# Side-chain swaps in a minibinder against flavin reductase

Our target was a flavin reductase from Alphaproteobacteria.

Target sequence: MSASAQLQPTAHHQEGERASLASADREAFIAAMSGAVTGVHVVATEGPAGQFGVTVSAVASVSADPPIVLACVNRRSPAADAIRRNGVFSINLLADHQTQVSDVFAGRAPDRAAFDFGCAEWREGPTGCKLLKDAVASFDCVVENVCDAGTHVVLFGRVVHALGAGHTPLAHHRRTYCTASPIAAQT

Starting binder: SAKERALEVFKRMASKLSKRDNGEKIEKYARPYQRQLEQNNADEELIIKLAKRNAVMFAMNNGGGGDDDDFDFNLDDLDDDDKEYVDYYYYFF

Here is the predicted structure of the unmutated complex.
């Protein structure tokens, strides 16, 4: 069997070669990413486009001054379009006792409608977005920027209100919910 | 209304994704879903997207036969637009 079909010549484009490199295999990428520990978060929005929420794994602090966070939301979720139109969102870092909330906003709700805010108690933030009661932390945000990134949008939020609590965080690792424990001192 | 259409989209798509008769489970799910829809003032495009996502998640959660060990997830009767909403692993990103 011959090695490959004939390809276009590429001799004059060596400085551009990194941009032309093929992406990694999707399954290999997902398998590698599953080894990371992530937090578990609910991103919510409220406004003229409606009320929507979705569980996400990708949240990061971006800047302390001005205070900026990011979240990545699947572009096929109605939350992505609603956030663009509403111009606001909250990020709610779930505590380890809030796996039911995570499941509802991930679409895993066998005994109630998925994506149903009625699964939990909420407070209203300055933007009108819902802030999850008893979350580890909540950030109420005005959209600063939105970047398309393949299957997801990256939402940059300028934080106008931040709450924290002393709860132990819900985490996700190797497709399983887990919690954080300090590495034990020797005793 | 847009909310009535969304509920119909949910039921139709949940039924198409199931190879088994899930009618009783679909109706059990539909009542709280109808209540959720009545409380949301989103425009029709977004509540239809929500209905499709709910149908996919329902089918994944309830796709087993009389034995919960066997999942059965039917893509054969979905049109291309509906297949876009079949997204099994999205929360890993």
């Amino acid at each position: 069997m011959s090695a490959s079909a004939q390809l276009q010549p590429t001799a004059h484009h060596q400085e551009g070669e990194r941009a032309s490199l093929a992406s990694a295999d999707r399954e290999a990428f997902i398998a590698a990413m599953s080894g990371a520990v992530t937090g578990v978060h609910v991103v919510a929005t409220e406004g003229p486009a409606g009320q929507f929420g979705v569980t996400v794994s990708a949240v990061a602090s971006v800047s302390a001054d001005p205070p900026i966070v990011l979240a990545c939301v699947n572009r096929r979720s109605p939350a992505a379009d609603a956030i663009r139109r509403n111009g606001v969102f909250s990020i709610n870092l779930l505590a380890d006792h809030q796996t039911q909330v995570s499941d509802v906003f991930a679409g895993r709700a066998p005994d109630r409608a998925a994506f149903d805010f009625g699964c939990a108690e909420w407070r209203e933030g300055p933007t009108g977005c819902k802030l999850l009661k008893d979350a580890v932390a909540s950030f109420d945000c005005v959209v600063e920027n939105v970047c398309d990134a393949g299957t997801h949008v990256v939402l940059f939020g300028r934080v106008v209100h931040a709450l924290g609590a002393g709860h132990t965080p819900l985490a996700h690792h190797r497709r399983t919910y887990c919690t954080a424990s300090p590495i034990a001192a020797q005793t | 209304s847009a909310k009535e259409r969304a509920l119909e989209v949910f039921k139709r798509m949940a039924s198409k994704l199931s190879k088994r008769d899930n009618g009783e489970k679909i109706e059990k799910y539909a009542r709280p879903y109808q209540r959720q829809l009545e409380q949301n003032n989103a425009d029709e495009e977004l509540i239809i997207k929500l209905a499709k996502r709910n149908a996919v998640m329902f089918a994944m959660n309830n796709g087993g036969g009389g034995d919960d060990d066997d999942f059965d997830f039917n893509l054969d009767d979905l049109d291309d637009d509906d297949k876009e909403y079949v997204d099994y692993y999205y929360y890993f990103f």

Every structure here came from a model, and every effect on binding was computed from those structures rather than measured.

## Leucine 46 to lysine

The first mutant changed the binder's leucine 46 to lysine. From helix 3, this leucine nestled among the target's Ala49, Phe52, Pro78, Asp81 and Ala82.

The result was a large predicted loss, so the starting design remained our reference, the design to beat. The mutant could not be placed reliably on the target, leaving no contacts to inspect. Most likely, a long, charged side chain was costly to bury in this largely nonpolar patch.

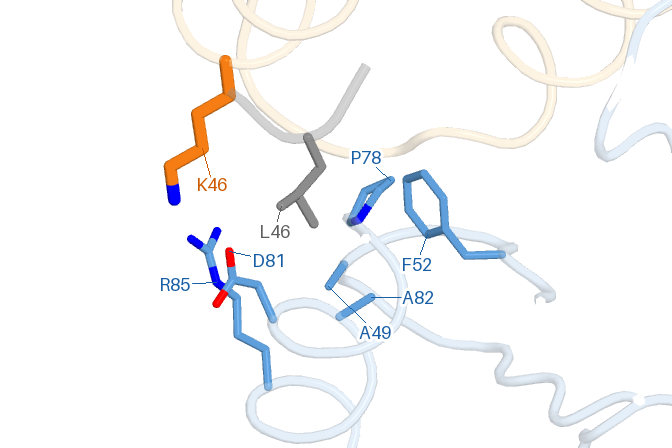
Leucine 46 (gray) to lysine (orange), overlaid on the starting pose, with the target's Ala49, Phe52, Pro78, Asp81, Ala82 and Arg85 in blue. Throughout, dashed lines are the polar contacts of just the one model drawn; only those that persist from model to model count as bonds in the text.

## Phenylalanine 92 to leucine

Next, in the binder's tail, came phenylalanine 92 to leucine. The ring had rested against the target's His172.

Predicted affinity hardly moved, and the reference stood. The leucine only grazed the target's Ser57, while contacts appeared elsewhere, including one between the binder's Phe93 and the target's Met33. Perhaps these compensated, or perhaps the ring had contributed little.

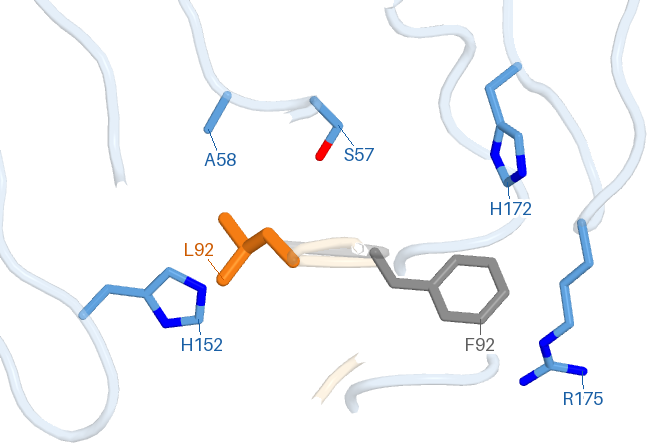
Phenylalanine 92 to leucine, with the target's Ser57 and His172.

## Methionine 57 to alanine

Back on helix 3, the swap was methionine 57 to alanine, where the binder lay against the target's Gly107.

This brought a predicted gain, and the mutant became the reference. Alanine still touched Gly107, and the binder's Phe92 picked up the target's Phe29. A methyl group was apparently enough against this loop, and it may have spared the cost of ordering a flexible methionine while also favoring the helix.

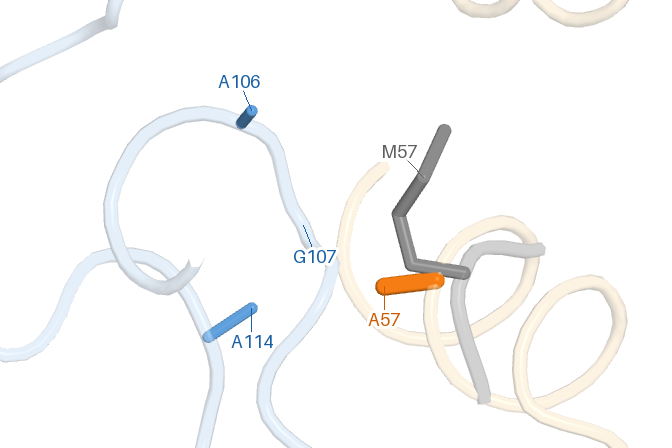
Methionine 57 to alanine, beside the target's Ala106, Gly107 and Ala114.

## Asparagine 54 to glutamate

One helical turn away, the next mutant took asparagine 54 to glutamate. The binder's asparagine had made a hydrogen bond to the backbone of the target's Ala114.

Predicted affinity decreased, and the swap was dropped. Glutamate still met Ala114, but the hydrogen bond was gone, as was the tail's Phe92 contact with the target's Phe29. An amide can donate a hydrogen bond to a backbone carbonyl and a carboxylate cannot, which was the likely difference.

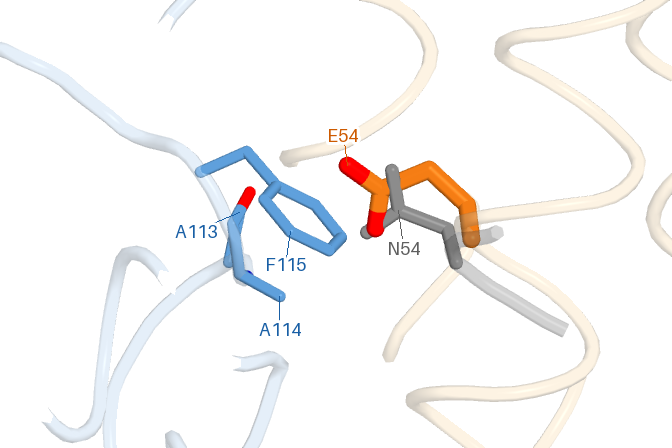
Asparagine 54 to glutamate, facing the target's Ala113, Ala114 and Phe115.

## Aspartate 87 to glutamine

On helix 5, we had aspartate 87 to glutamine. In the reference, this aspartate formed a salt bridge with the target's Arg26.

The prediction came out about level, so aspartate stayed. Glutamine merely brushed Arg26. That bridge had been absent from the starting model, another hint that it carried little weight.

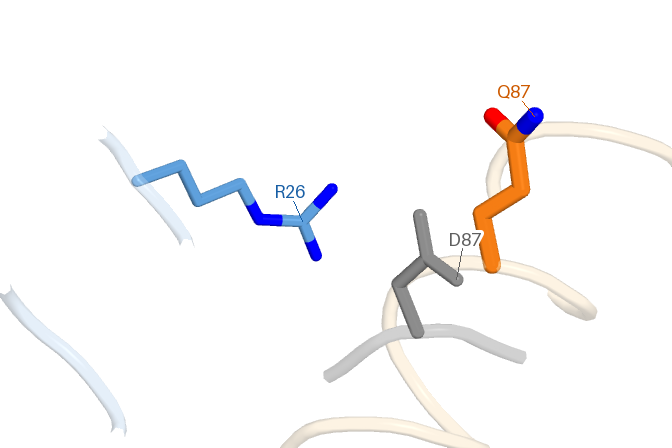
Aspartate 87 to glutamine, near the target's Arg26.

## Tyrosine 33 to phenylalanine

On helix 2, swapping tyrosine 33 to phenylalanine removed just a hydroxyl from a side chain that leaned on the target's Ala113.

Here predicted affinity increased, giving a new reference with both Phe33 and Ala57. The ring now scarcely reached Ala113. Meanwhile the binder's tail shifted, with Phe92 leaving the target's Phe29 for Thr55 and Ala106. The hydroxyl may have been poorly accommodated, but the local contacts did not explain the gain.

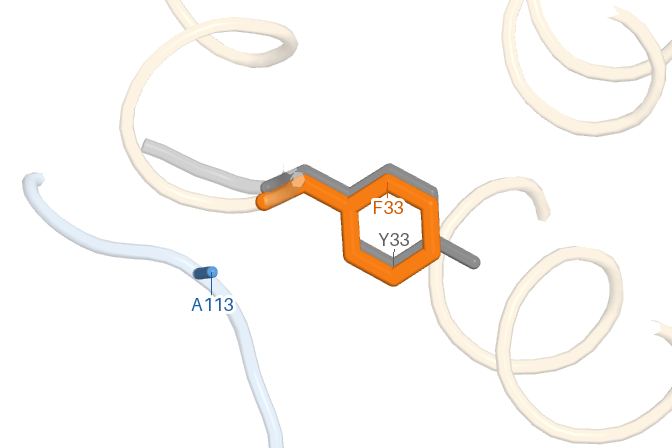
Tyrosine 33 to phenylalanine, next to the target's Ala113.

## Proline 32 to leucine

Next door came proline 32 to leucine. The binder's proline had only glancing contact with the target's Ala113.

There was neither a predicted gain nor a loss, and the reference held. Leucine reached the target's Arg112, and the binder's Asp87 regained its bridge to the target's Arg26. Contact with a flexible, charged side chain probably offered leucine little.

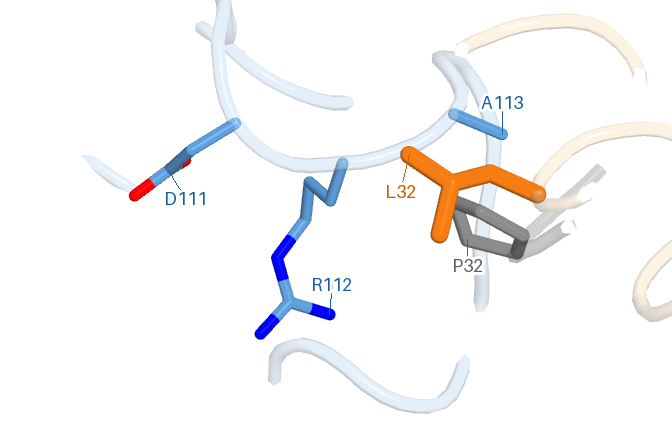
Proline 32 to leucine, alongside the target's Asp111, Arg112 and Ala113.

## Proline 32 to valine

At the same position, on the fringe of the target's Ala113, another mutant changed proline 32 to valine.

Again predicted affinity was essentially unchanged, and proline was kept. Valine settled against Ala113, and the binder's Met60 met the target's Arg108. Together, the two swaps suggested that extra nonpolar contact at this edge was worth little.

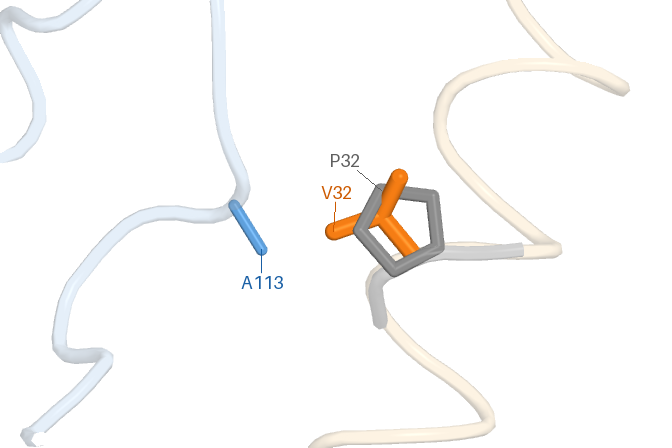
Proline 32 to valine, with the target's Ala113.

## Leucine 46 to asparagine

Then came leucine 46 to asparagine. In the current reference, the leucine touched the target's Ala49, Phe52, Pro78, Asp81, Ala82 and Arg85.

This swap left predicted affinity about where it was, and it was not carried forward. Asparagine retained contact with Phe52, Pro78 and Asp81 and formed a hydrogen bond to Asp81, while the binder's Glu45 and Lys49 lost their salt bridges. So the patch could accept a compact, neutral polar group, perhaps because that group found a partner. Lysine's trouble had presumably been its charge or length.

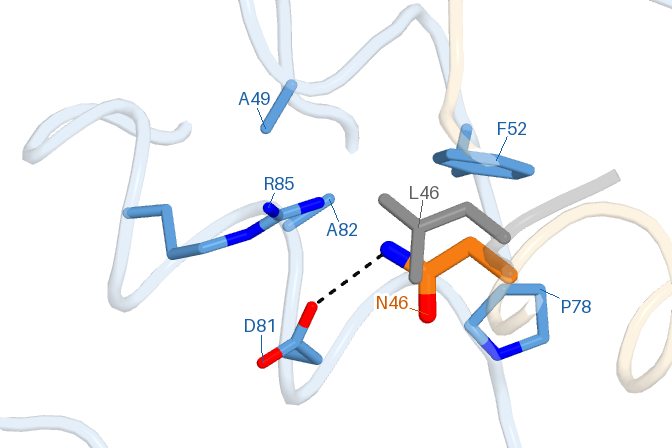
Leucine 46 to asparagine, among the target's Phe52, Pro78, Asp81 and Arg85.

## Asparagine 40 to tyrosine

In the loop before helix 3, the swap was asparagine 40 to tyrosine. The asparagine had been hydrogen-bonded to the backbone of the target's Gln51.

A predicted loss followed, leaving the reference in place. Tyrosine lay against the target's Phe52 but gave up the bond to Gln51. Farther off, the binder's Asn61 lost its bond to the target's Gly107, and the tail rearranged. The aromatic contact seemingly could not repay the missing hydrogen bonds.

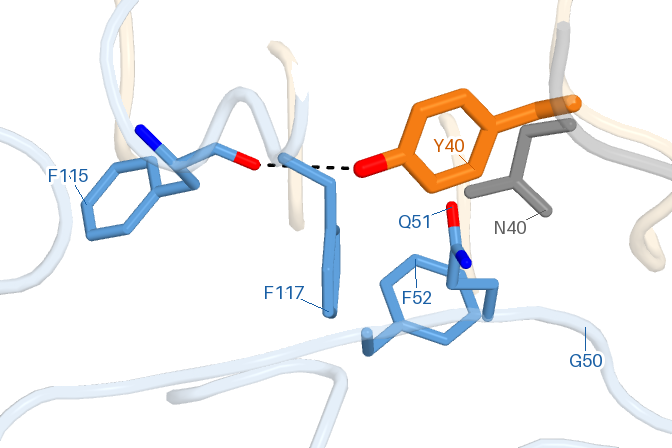
Asparagine 40 to tyrosine, by the target's Gly50, Gln51 and Phe52.

## Glutamate 45 to histidine

The next mutant took glutamate 45 to histidine. This helix 3 glutamate had mixed company on the target: a salt bridge with Arg85, and the like charge of Asp81 nearby.

The computed outcome was a draw, so glutamate remained. Histidine made only faint contact with Asp81. Removing an attraction and a repulsion together may simply have canceled out.

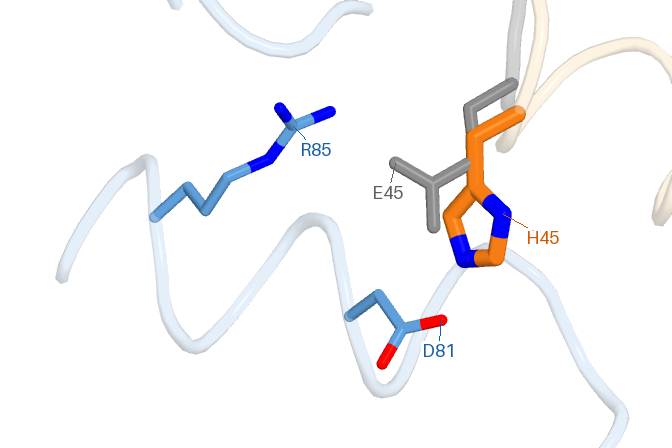
Glutamate 45 to histidine, opposite the target's Asp81 and Arg85.

## Arginine 53 to valine

Farther along that helix came arginine 53 to valine. The arginine had stretched across the target's Ser77, Pro78 and Phe115.

Predicted affinity held steady, and so did the reference. Valine kept Pro78 and Phe115 but let go of Ser77. Arginine had formed no salt bridge with the target, so its charge was probably dispensable.

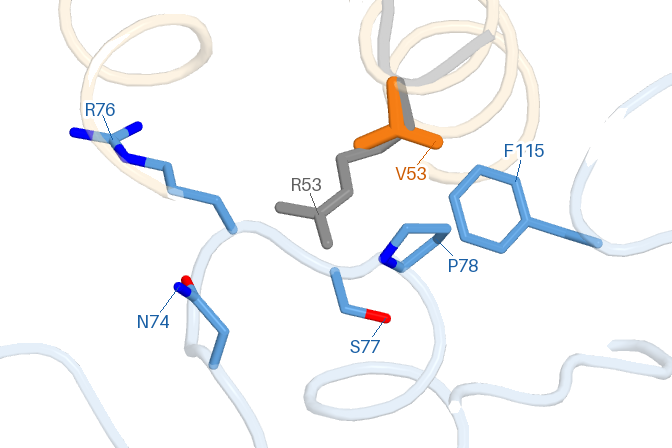
Arginine 53 to valine, with the target's Ser77, Pro78 and Phe115.

## Asparagine 61 to glutamine

Swapping asparagine 61 to glutamine lengthened a binder side chain by one carbon. The asparagine had hydrogen-bonded to the backbone of the target's Gly107 and touched Arg108 and Pro110.

No real change in affinity was predicted, and the swap was set aside. Glutamine stayed against Pro110 and bonded instead to the backbone of the target's Ala109. One backbone partner appeared to serve as well as the other.

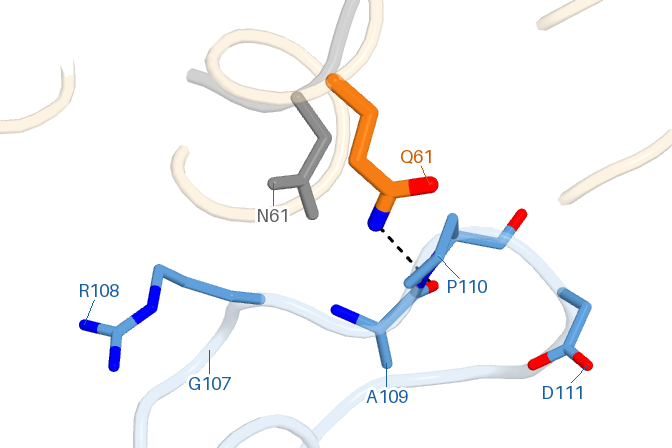
Asparagine 61 to glutamine, along the target's Gly107, Arg108, Ala109 and Pro110.

## Arginine 53 to leucine

Another mutant changed arginine 53 to leucine, again replacing the side chain that spanned the target's Ser77, Pro78 and Phe115.

This time there was a predicted gain, and Leu53 joined Phe33 and Ala57 in the reference. Leucine rested on Phe115, while the binder's Tyr88 took up contact with Ser77. Because valine had also removed the charge, that alone was an unlikely explanation. Leucine may have fitted the aromatic ring better, and it generally suits a helix better than valine does.

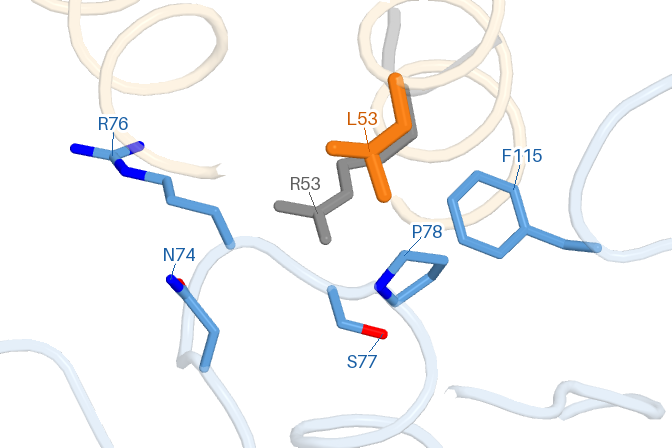
Arginine 53 to leucine, near the target's Ser77, Pro78 and Phe115.

## Leucine 50 to tyrosine

One turn back, we had leucine 50 to tyrosine. This binder leucine sat among the target's Phe52, Pro78 and Phe115.

The swap decreased predicted affinity and was not kept. Tyrosine touched the same residues, but the binder's Gln36 and Asn54 lost their hydrogen bonds to the backbone of the target's Phe115 and Ala114, respectively. The larger ring plausibly nudged the binder away from that loop.

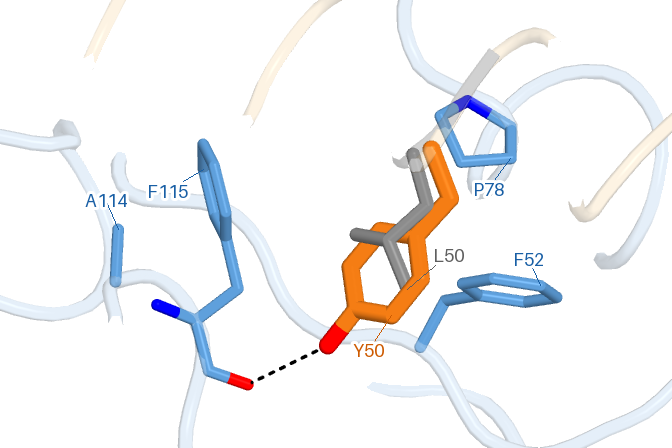
Leucine 50 to tyrosine, amid the target's Phe52, Pro78, Ala114 and Phe115.

## The final design and what the predictions favored

The best design overall carried three swaps: methionine 57 to alanine, tyrosine 33 to phenylalanine and arginine 53 to leucine. Together they gave a large predicted gain over the start, with a confidently modelled interface.

Final binder: SAKERALEVFKRMASKLSKRDNGEKIEKYARPFQRQLEQNNADEELIIKLAKLNAVAFAMNNGGGGDDDDFDFNLDDLDDDDKEYVDYYYYFF

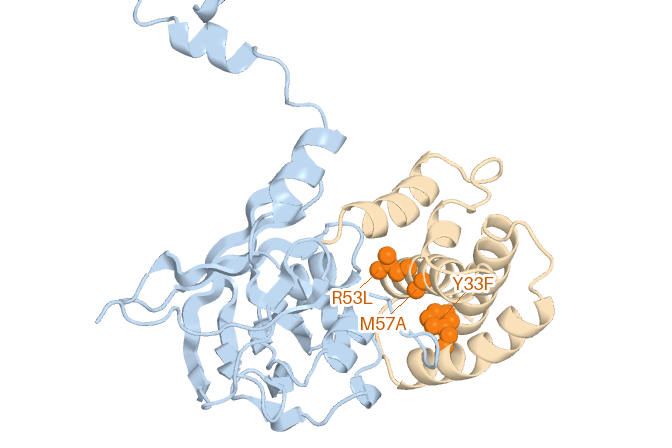
The final complex, with the target in pale blue, the binder in pale orange and the side chains that differ from the start as orange spheres.

So what did this target want? The predictions favored a nonpolar face on the binder's helix 3, with leucines at 46, 50 and 53 covering the target's Phe52, Pro78 and Phe115, although asparagine was tolerated at 46. They preferred a small alanine at binder position 57, against the target's Gly107, and phenylalanine over tyrosine at 33.

Around that core, they favored amides that hydrogen-bonded to the target's backbone, especially the binder's Asn40 and Asn54. The binder's Gln36 made similar bonds but was never swapped, and either amide served at 61. The swaps tried at binder positions 32, 45, 87 and 92 made little difference. The things to avoid, by these predictions, were lysine at 46 above all, a bulky tyrosine at 40 or 50, and a carboxylate in place of the hydrogen-bond donor at 54.